The target was an antibiotic biosynthesis monooxygenase protein from Rhizobium.

Target sequence (residues written without a prefix): MHLIQLFIPAAPQATIDIGDIIATIQREMTERHGGVTAYLNSPAKGLWSNDEGTEEDTVIVIEVMVGSLDRAWWRQYRRELERLLGQDELLVRALPVETL

Starting antibody Fv (heavy chain H: and light chain L:, each numbered sequentially): VH: QVQLVQSGAEVKKPGASVKVSCKASGYTLTSPAAHWVRQAPGQGLEWMGTIWLVVGITNYAQKFQGRVSMTRDTSTSTVYMELSSLRYEDTAVYYCARGPEIDDDDDDDYSGDYLEYWGQGTLVTVSS VL: QSVLTQPASVSGSPGQSITISCTGTSSYNIENNYISWYQQHPGKAPKLMIYEDSKRASGVSSRFSGSKSGNTASLTISGLQAEDEADYYCFSILTVTNLVFGGGTKLTVL

Structure prediction before any mutation:
């Protein structure tokens, strides 16, 4: 099994409503995989360093448990989200996990 | 070879709805979005909206907000456009269009900012 | 009316070169957005001719070329032929919610 993590900026540069994107992801992942967890009311903060120092972003984390990892499908999912959110690079991770 | 085949012509009365289908075949790679474009008689091309096929998100031109709905069925490689509350000025040819095939390789993905594949068009006539 | 401005019509004689312009506005500037060009014969679906400002689509004659300078894109057809008589549209994706065709240009071959 794998845990998929989507790191979505709370204030993207795109003109689309972020709330509509999140709701669609939740609905589609619930139908496709039987469930999704989103951290909407306690968003994670992203910190990174660059030549100007440390930058801080608020991110929404969506987690999905999948029985099998379709890498091609998730790569395409990431690409579509990048276009929709106006992001150069969207972080999507897959972690092997066991359920107890 | 990629082909987009649309449903047949329709005649509707004002106030009715129409649903046009567009079935894709011949893709060996994926394409990220499907677009709907219409053309009234003697007029130019008008973008109506986009459906993103994997995430399932829709973006509609403001002119059509509240009257248009775009859906997809990934199992049949088919996209749909439904236009409600039809008016005489909605008489047009409705096209589906899709961008280029996208390589699975993460390197050098191009924008796909163009409409490489077009359906044959579906004439929708709104008359009493 | 489109925010991408094209001339309503252009004409030329067989063998000549013609250019069709496509100009954005200050609010809808195309300098940093890709332009594509479509040919449409009567009763037919549009056909992609040029993409990413200057690249020819597969099977398109080298008589067709595209360019862009600042806020103006251009489609040039050299060695004009009767079958080039059609409508021509420029297109740009300005944002994911703002996809725009130019108003179209009717090319007449005299």
């Amino acid at each position: 099994m794998h845990l998929i993590q989507l790191f979505i900026p709370a204030a993207p540069q795109a003109t689309i409503d972020i709330g509509d994107i999140i709701a669609t992801i939740q609905r589609e992942m619930t139908e496709r995989h039987g469930g999704v967890t989103a951290y909407l009311n306690s968003p994670a903060k992203g910190l990174w360093s660059n030549d100007e120092g440390t930058e801080e972003d608020t991110v929404i984390v969506i987690e999905v448990m999948v029985g099998s990892l379709d890498r091609a499908w998730w790569r395409q999912y990431r690409r579509e989200l990048e276009r929709l959110l106006g992001q150069d690079e969207l972080l999507v991770r897959a972690l092997p996990v066991e359920t107890l | 070879q990629v082909q987009l085949v649309q449903s047949g012509a329709e005649v509707k009365k004002p106030g009715a709805s129409v649903k046009v289908s567009c079935k894709a075949s011949g893709y060996t790679l994926t394409s990220p979005a499907a677009h709907w474009v219409r053309q009234a008689p003697g007029q130019g091309l008008e973008w109506m909206g986009t459906i993103w096929l994997v995430v399932g998100i829709t973006n509609y031109a403001q002119k059509f907000q509240g009257r248009v709905s775009m859906t997809r069925d990934t199992s049949t490689s088919t996209v749909y456009m439904e236009l409600s509350s039809l008016r005489y000025e909605d008489t047009a040819v409705y096209y589906c269009a899709r961008g280029p095939e996208i390589d699975d390789d993460d390197d050098d993905d191009y924008s796909g900012d163009y409409l490489e594949y077009w359906g044959q068009g579906t004439l929708v006539t709104v008359s009493s | 009316q489109s925010v991408l401005t094209q001339p309503a019509s252009v004409s030329g004689s067989p063998g000549q070169s013609i250019t069709i312009s496509c100009t954005g506005t200050s609010s809808y500037n195309i300098e940093n957005n890709y332009i594509s060009w479509y040919q449409q014969h009567p009763g037919k679906a549009p056909k992609l001719m040029i993409y990413e400002d200057s690249k020819r689509a597969s099977g398109v004659s080298s008589r067709f070329s595209g360019s862009k300078s600042g806020n103006t894109a251009s489609l040039t057809i050299s060695g004009l032929q009767a079958e080039d008589e059609a409508d021509y549209y420029c297109f740009s994706i300005l944002t994911v919610t703002n996809l725009v065709f130019g108003g179209g240009t009717k090319l007449t071959v005299l």

All structures and binding outcomes here are computed predictions, with no measurements behind them.

The modeled complex suggested that H:V55H+H:D105E greatly loosened binding relative to the starting design, which served as the template. In CDR-H2, H:V55 had packed against Y77, E80 and L81, with a backbone hydrogen bond to E80, while H:D105 in CDR-H3 had a backbone hydrogen bond to R79. The mutant could not be placed reliably. Polar histidine may have suited the Y77/L81 surface poorly, but neither mutation was tested alone.

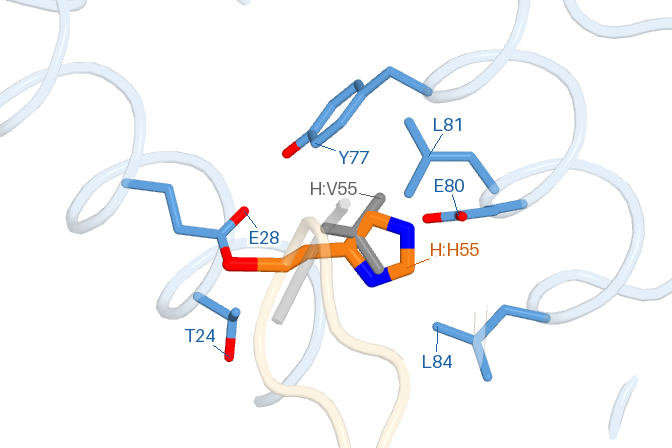
H:V55H beside T24, E28, Y77, E80, L81 and L84, with the old side chain gray, the new one orange and target residues blue. These views use one predicted model apiece and draw its polar contacts as dashes; the text counts only contacts that most of the models share.

Put simply, H:V54I+H:G56N was predicted to leave the binder sticking about as before. Isoleucine at H:54 in CDR-H2 kept valine's contacts with W73, Y77 and E80 but lost Q76. Where H:G56 had grazed T24, asparagine packed against E28 and hydrogen-bonded to it, and elsewhere H:I102 settled against R79. These exchanges brought no net advantage, so the template stayed.

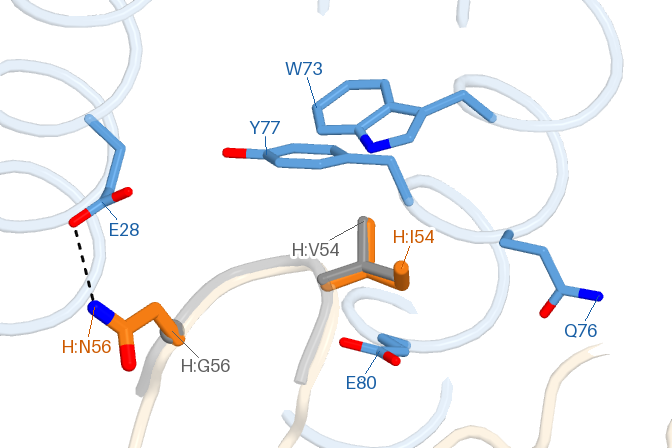
H:V54I+H:G56N with target residues E28, W73, Q76, Y77 and E80.

The predicted interaction between the target and the H:V54F+H:V55A mutant suffered badly. The two valines had covered the helical face formed by W73, Q76, Y77, E80 and L81, and no dependable binding geometry emerged without them. A rigid ring at H:54 may have crowded the helix, or alanine at H:55 may have left a gap. Both mutations were dropped.

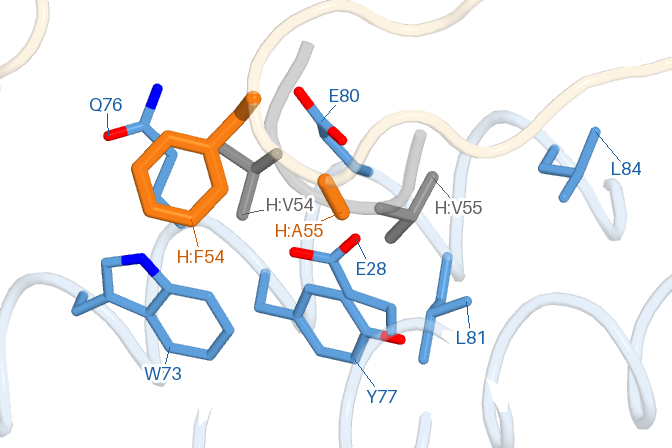
H:V54F+H:V55A with target residues E28, W73, Q76, Y77, E80, L81 and L84.

Modeling suggested that H:P32A+H:D104W loosened binding versus the template. H:P32 in CDR-H1 had rested on E80, and H:D104 in CDR-H3 had made a backbone hydrogen bond to R79. The mutant's placement was too uncertain to read contacts from, leaving lost proline rigidity and added tryptophan bulk as possible causes. The template was kept.

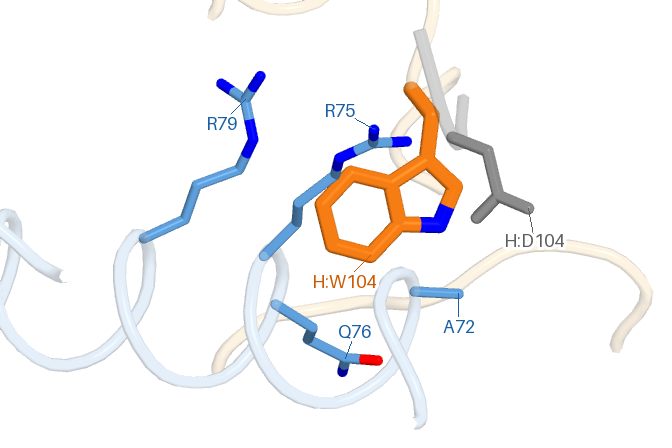
H:D104W with target residues A72, R75, Q76 and R79.

With H:D103K+H:D104F, the binder was expected to stick much as it had. H:D103 had only brushed R79, and lysine found no lasting partner. Phenylalanine at H:104 traded the backbone hydrogen bond to R79 for packing along A72, R75, Q76 and R79, while H:S31 gained a backbone hydrogen bond to Q76. An aromatic ring could apparently fit here, but the pair was not adopted.

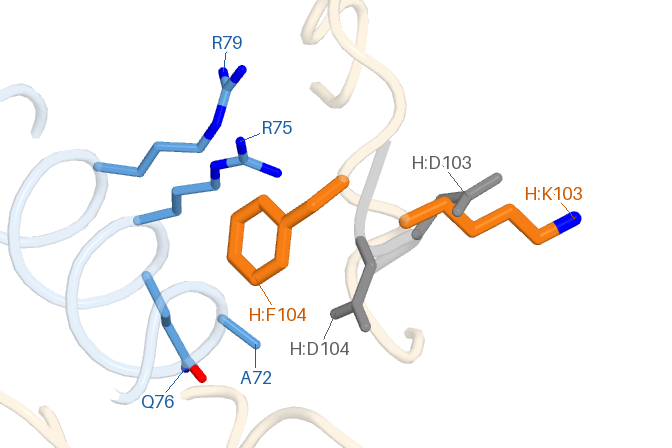
H:D103K+H:D104F with target residues A72, R75, Q76 and R79.

The computed interaction with the target benefited from H:V54L+H:I102F. Leucine retained valine's packing on W73, Q76, Y77 and E80, along with the backbone hydrogen bond to E80. In CDR-H3, phenylalanine lay against Q76 and R79, which isoleucine had scarcely reached. Either larger hydrophobic side chain could have filled space along the helix more completely. This mutant became the template.

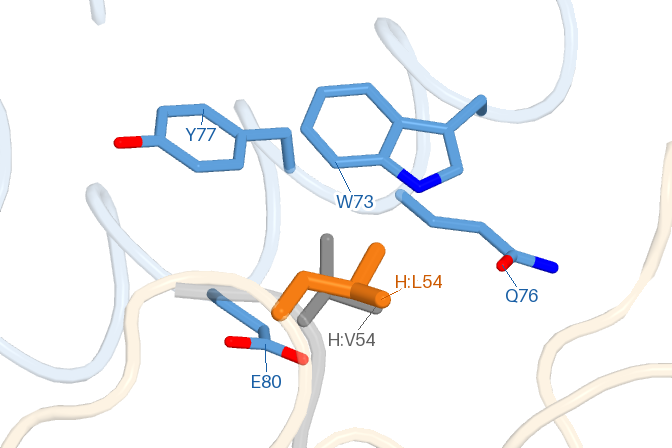
H:V54L with target residues W73, Q76, Y77 and E80.

The modeled complex indicated that H:L53M+H:D104E tightened binding further. Methionine in CDR-H2 only skimmed E80, as leucine had. H:D104 had no stable contact in this template, whereas the longer glutamate reached A72. CDR-H1 also engaged, with H:L29 packing on A72 and both H:T30 and H:S31 gaining backbone hydrogen bonds to Q76. The benefit may therefore have been partly indirect, through the seating of that loop. Both mutations were carried forward.

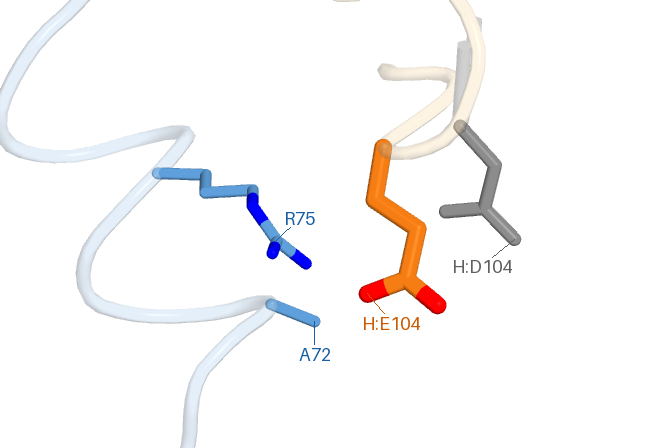
H:D104E with target residues A72 and R75.

In short, H:F102E+L:T97H was predicted to make the binder stick less tightly. H:F102 had spanned R75, Q76 and R79; glutamate packed only on R79, although it formed salt bridges with R79 and R83. In CDR-L3, histidine lost threonine's hydrogen bond to T15. Also gone were H:L29 on A72, L:V96 on I16 and the H:T30 backbone bond to Q76. The new charge pairing seemingly could not repay these losses, and the template stood.

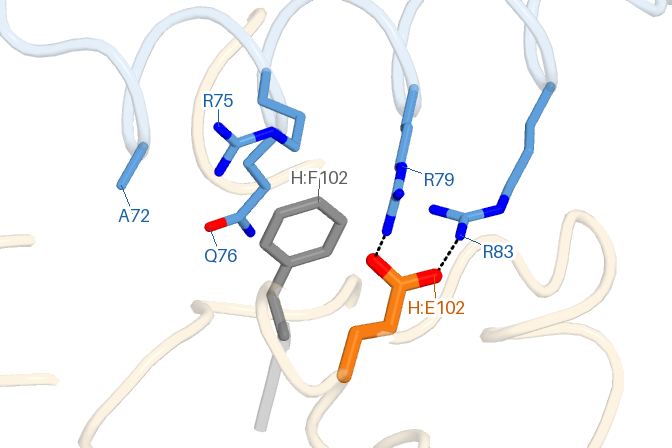
H:F102E with target residues A72, R75, Q76, R79 and R83.

The modeled interaction between the target and the H:S31H+H:W52H mutant suffered severely. H:W52 in CDR-H2 had stretched across E80, R83 and L84, and H:S31 had held Q76 through a backbone hydrogen bond. No trustworthy pose was obtained. Histidine's smaller, more polar ring plausibly failed to replace tryptophan's broad surface, though added bulk at H:31 could also have mattered. Neither was retained.

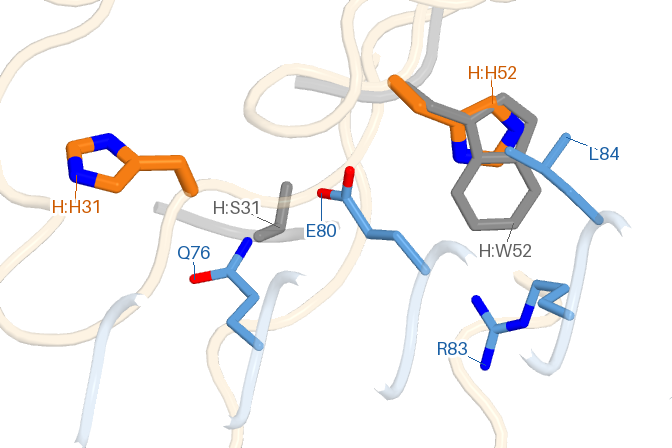
H:S31H+H:W52H with target residues Q76, E80, R83 and L84.

The model suggested that H:I57V+H:G99E tightened binding relative to the template. Valine in CDR-H2 preserved isoleucine's packing on I21, T24 and L84. At the base of CDR-H3, where glycine had made no steady contact, glutamate formed a salt bridge with R83. Backbone hydrogen bonds appeared between H:M53 and E80 and between H:G112 and R83, while H:L29 shifted from A72 to W73 and H:V55 lost a contact with L84. The salt bridge was an appealing explanation, although it was not isolated. The pair entered the template.

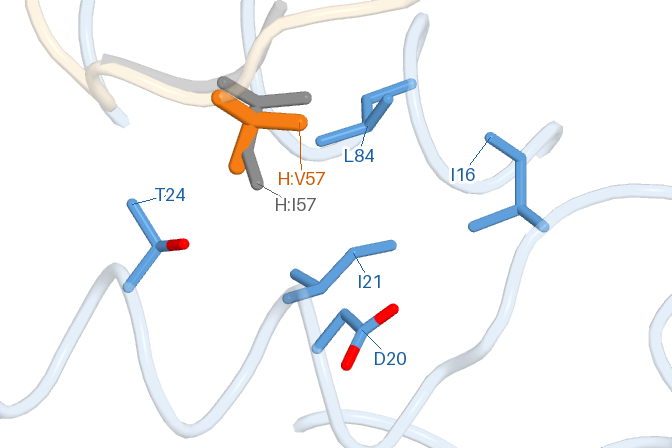
H:I57V with target residues I16, D20, I21, T24 and L84.

Put simply, H:L54V+H:E99G, which restored two starting residues, made the binder stick far less tightly in the prediction. Valine touched the same target residues as leucine, but glycine gave up the R83 salt bridge. H:L29 also left W73 and Q76, and H:T30 exchanged its backbone hydrogen bond to Q76 for a side-chain one. This supported a role for H:L54, H:E99 or both, and both stayed in the template.

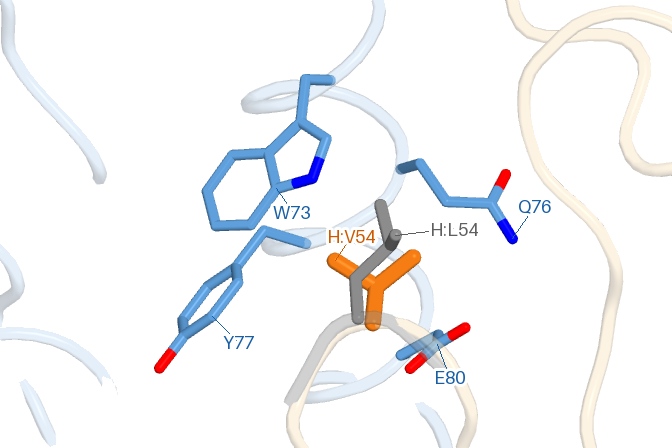
H:L54V with target residues W73, Q76, Y77 and E80.

The predicted interaction suffered in the H:S31L+L:V96Y mutant. Leucine at H:31 kept the backbone hydrogen bond to Q76, but H:T30 lost its own and merely packed there, and H:L29 came off W73 and Q76. In CDR-L3, tyrosine packed on R83 and L84 where valine had bridged I16 and L84. Either larger side chain may have shifted the fit enough to unseat CDR-H1. The mutant was set aside.

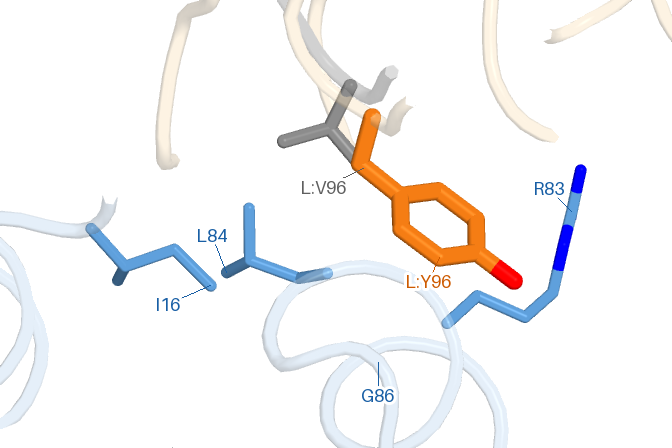
L:V96Y with target residues I16, R83, L84 and G86.

The modeled complex suggested that the reversions H:F102I+H:E104D did not appreciably change binding. Isoleucine kept R79 but lost phenylalanine's packing on R75 and Q76. Aspartate lost the packing and salt bridge that H:E104 had by then made with R75. The H:D107 salt bridge to R78 and the L:T97 hydrogen bond to T15 also disappeared. These contacts thus looked dispensable in this background, hinting that H:V54L and H:L53M had mattered more in their respective pairs. The template kept H:F102 and H:E104.

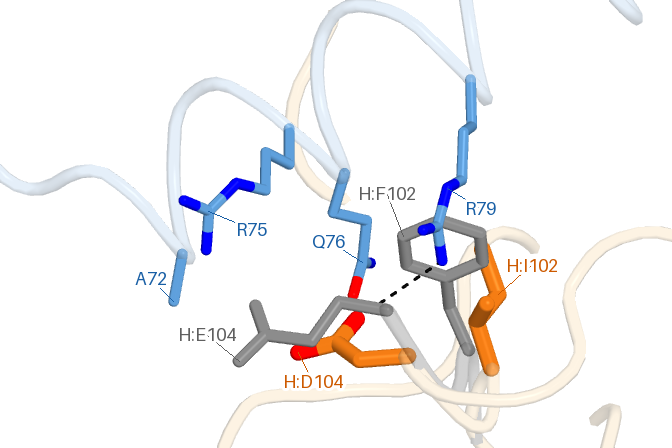
H:F102I+H:E104D with target residues A72, R75, Q76 and R79.

With H:M53Y+H:N59Y, both in CDR-H2, the binder was expected to stick less tightly. H:Y53 maintained the backbone hydrogen bond to E80, and H:Y59 packed on L84 where asparagine had lightly touched I16 and L84. However, H:L29 again lost W73 and Q76, and the H:T30 backbone bond to Q76 gave way to packing. The added rings may have been accommodated at the expense of CDR-H1. Neither was carried forward.

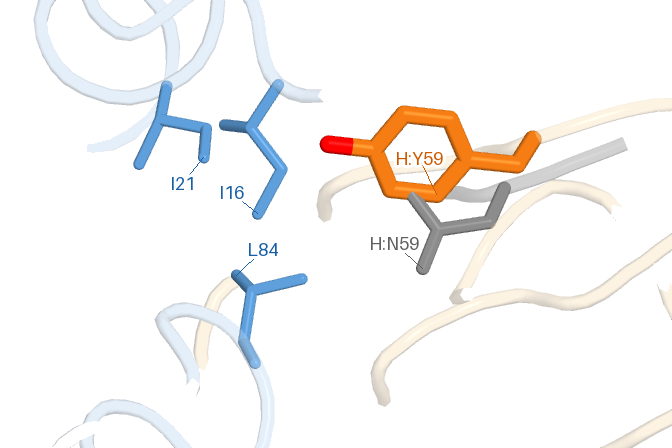
H:N59Y with target residues I16, I21 and L84.

The computed interaction between the target and the H:S31V+H:P32A mutant suffered. Valine packed on Q76 in place of serine's backbone hydrogen bond, and alanine lost proline's contacts with Q76 and E80. H:L29 left W73, and Q76 lost both the H:T30 backbone bond and the H:F102 packing. Together with the earlier H:P32A mutant, this suggested that proline helped shape CDR-H1, though a second mutation was present each time. The template was unchanged.

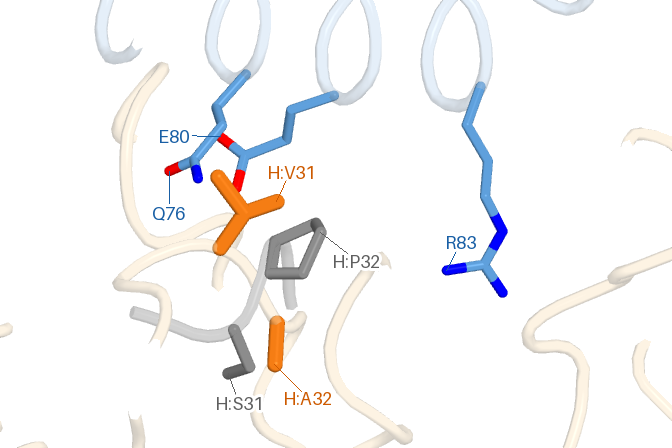
H:S31V+H:P32A with target residues Q76, E80 and R83.

Modeling indicated that H:L54D+H:G112N loosened binding sharply versus the template. H:L54 had nestled among W73, Q76, Y77 and E80, and H:G112 in CDR-H3 had made a backbone hydrogen bond to R83. The mutant had no reliable placement. A carboxylate buried beside aromatic rings and acidic E80 would probably be costly, and replacing glycine might also have strained CDR-H3. Both were discarded.

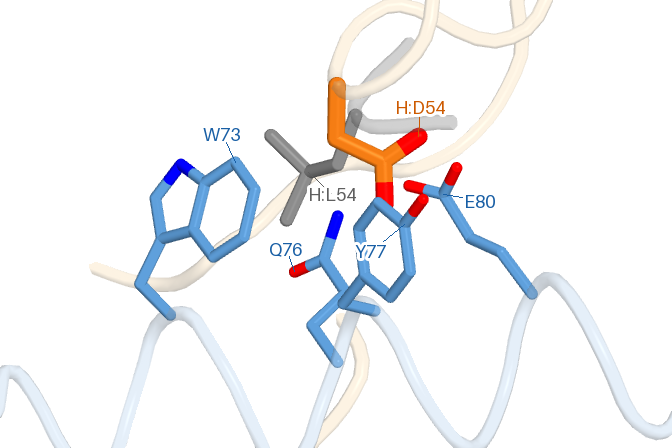
H:L54D laid onto the template's pose, with target residues W73, Q76, Y77 and E80.

In plain terms, H:Y110W+L:T97R left the binder's predicted hold on the target about the same. Tryptophan in CDR-H3 kept tyrosine's backbone hydrogen bond to R79 and added packing on R79 and R83. L:T97 had hydrogen-bonded to T15 and packed on I16, whereas arginine bonded to the T15 backbone and lost I16. Gain and loss may have cancelled, or both may have been minor. The template stayed.

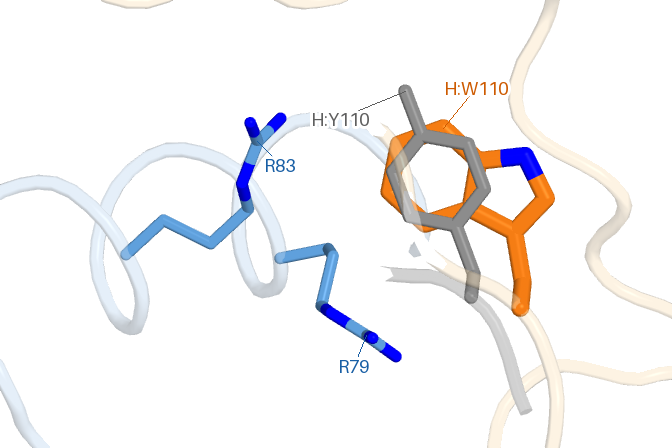
H:Y110W with target residues R79 and R83.

The best design overall was H:L53M+H:V54L+H:I57V+H:G99E+H:I102F+H:D104E. It was predicted to bind far better than the starting design, and its interface was modeled with confidence.

Final sequence: VH: QVQLVQSGAEVKKPGASVKVSCKASGYTLTSPAAHWVRQAPGQGLEWMGTIWMLVGVTNYAQKFQGRVSMTRDTSTSTVYMELSSLRYEDTAVYYCAREPEFDEDDDDDYSGDYLEYWGQGTLVTVSS VL: QSVLTQPASVSGSPGQSITISCTGTSSYNIENNYISWYQQHPGKAPKLMIYEDSKRASGVSSRFSGSKSGNTASLTISGLQAEDEADYYCFSILTVTNLVFGGGTKLTVL

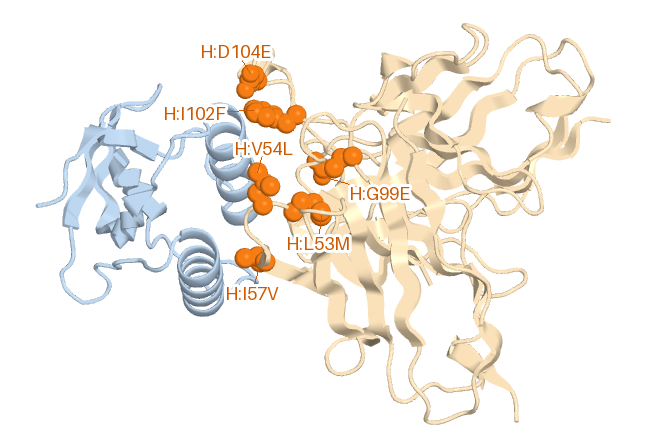
The whole final complex, with the target pale blue, the binder pale orange and side chains that differ from the start as orange spheres.

The predictions favored a binder that laid a hydrophobic CDR-H2 against the target's helical face from W73 to L84. That meant a broad tryptophan at H:52, an aliphatic residue at H:54 (leucine in the best design), valine at H:55, and valine or isoleucine at H:57 to reach I21 and T24. H:M53, H:L54 and H:V55 also held E80 through backbone hydrogen bonds. Around this core, the favored design paired acidic H:E99 and H:D113 with R83 and framework H:R72 with E28. It kept a small H:S31 and a rigid H:P32, with CDR-H1 seated on W73 and Q76, and a compact L:V96 against I16 and L84. Hydrophobic residues were accepted at H:102, while H:104, H:110 and L:97 allowed some variety.

With the caveat that every mutation came in a pair, the predictions argued against charge or an aromatic ring at H:54, histidine at H:52 or H:55, alanine at H:32 or H:55, and larger residues at H:31. They also disfavored the mutants carrying glutamate at H:102 or tyrosine at H:53, H:59 or L:96, where new contacts came with a loss of CDR-H1 contacts along the helix.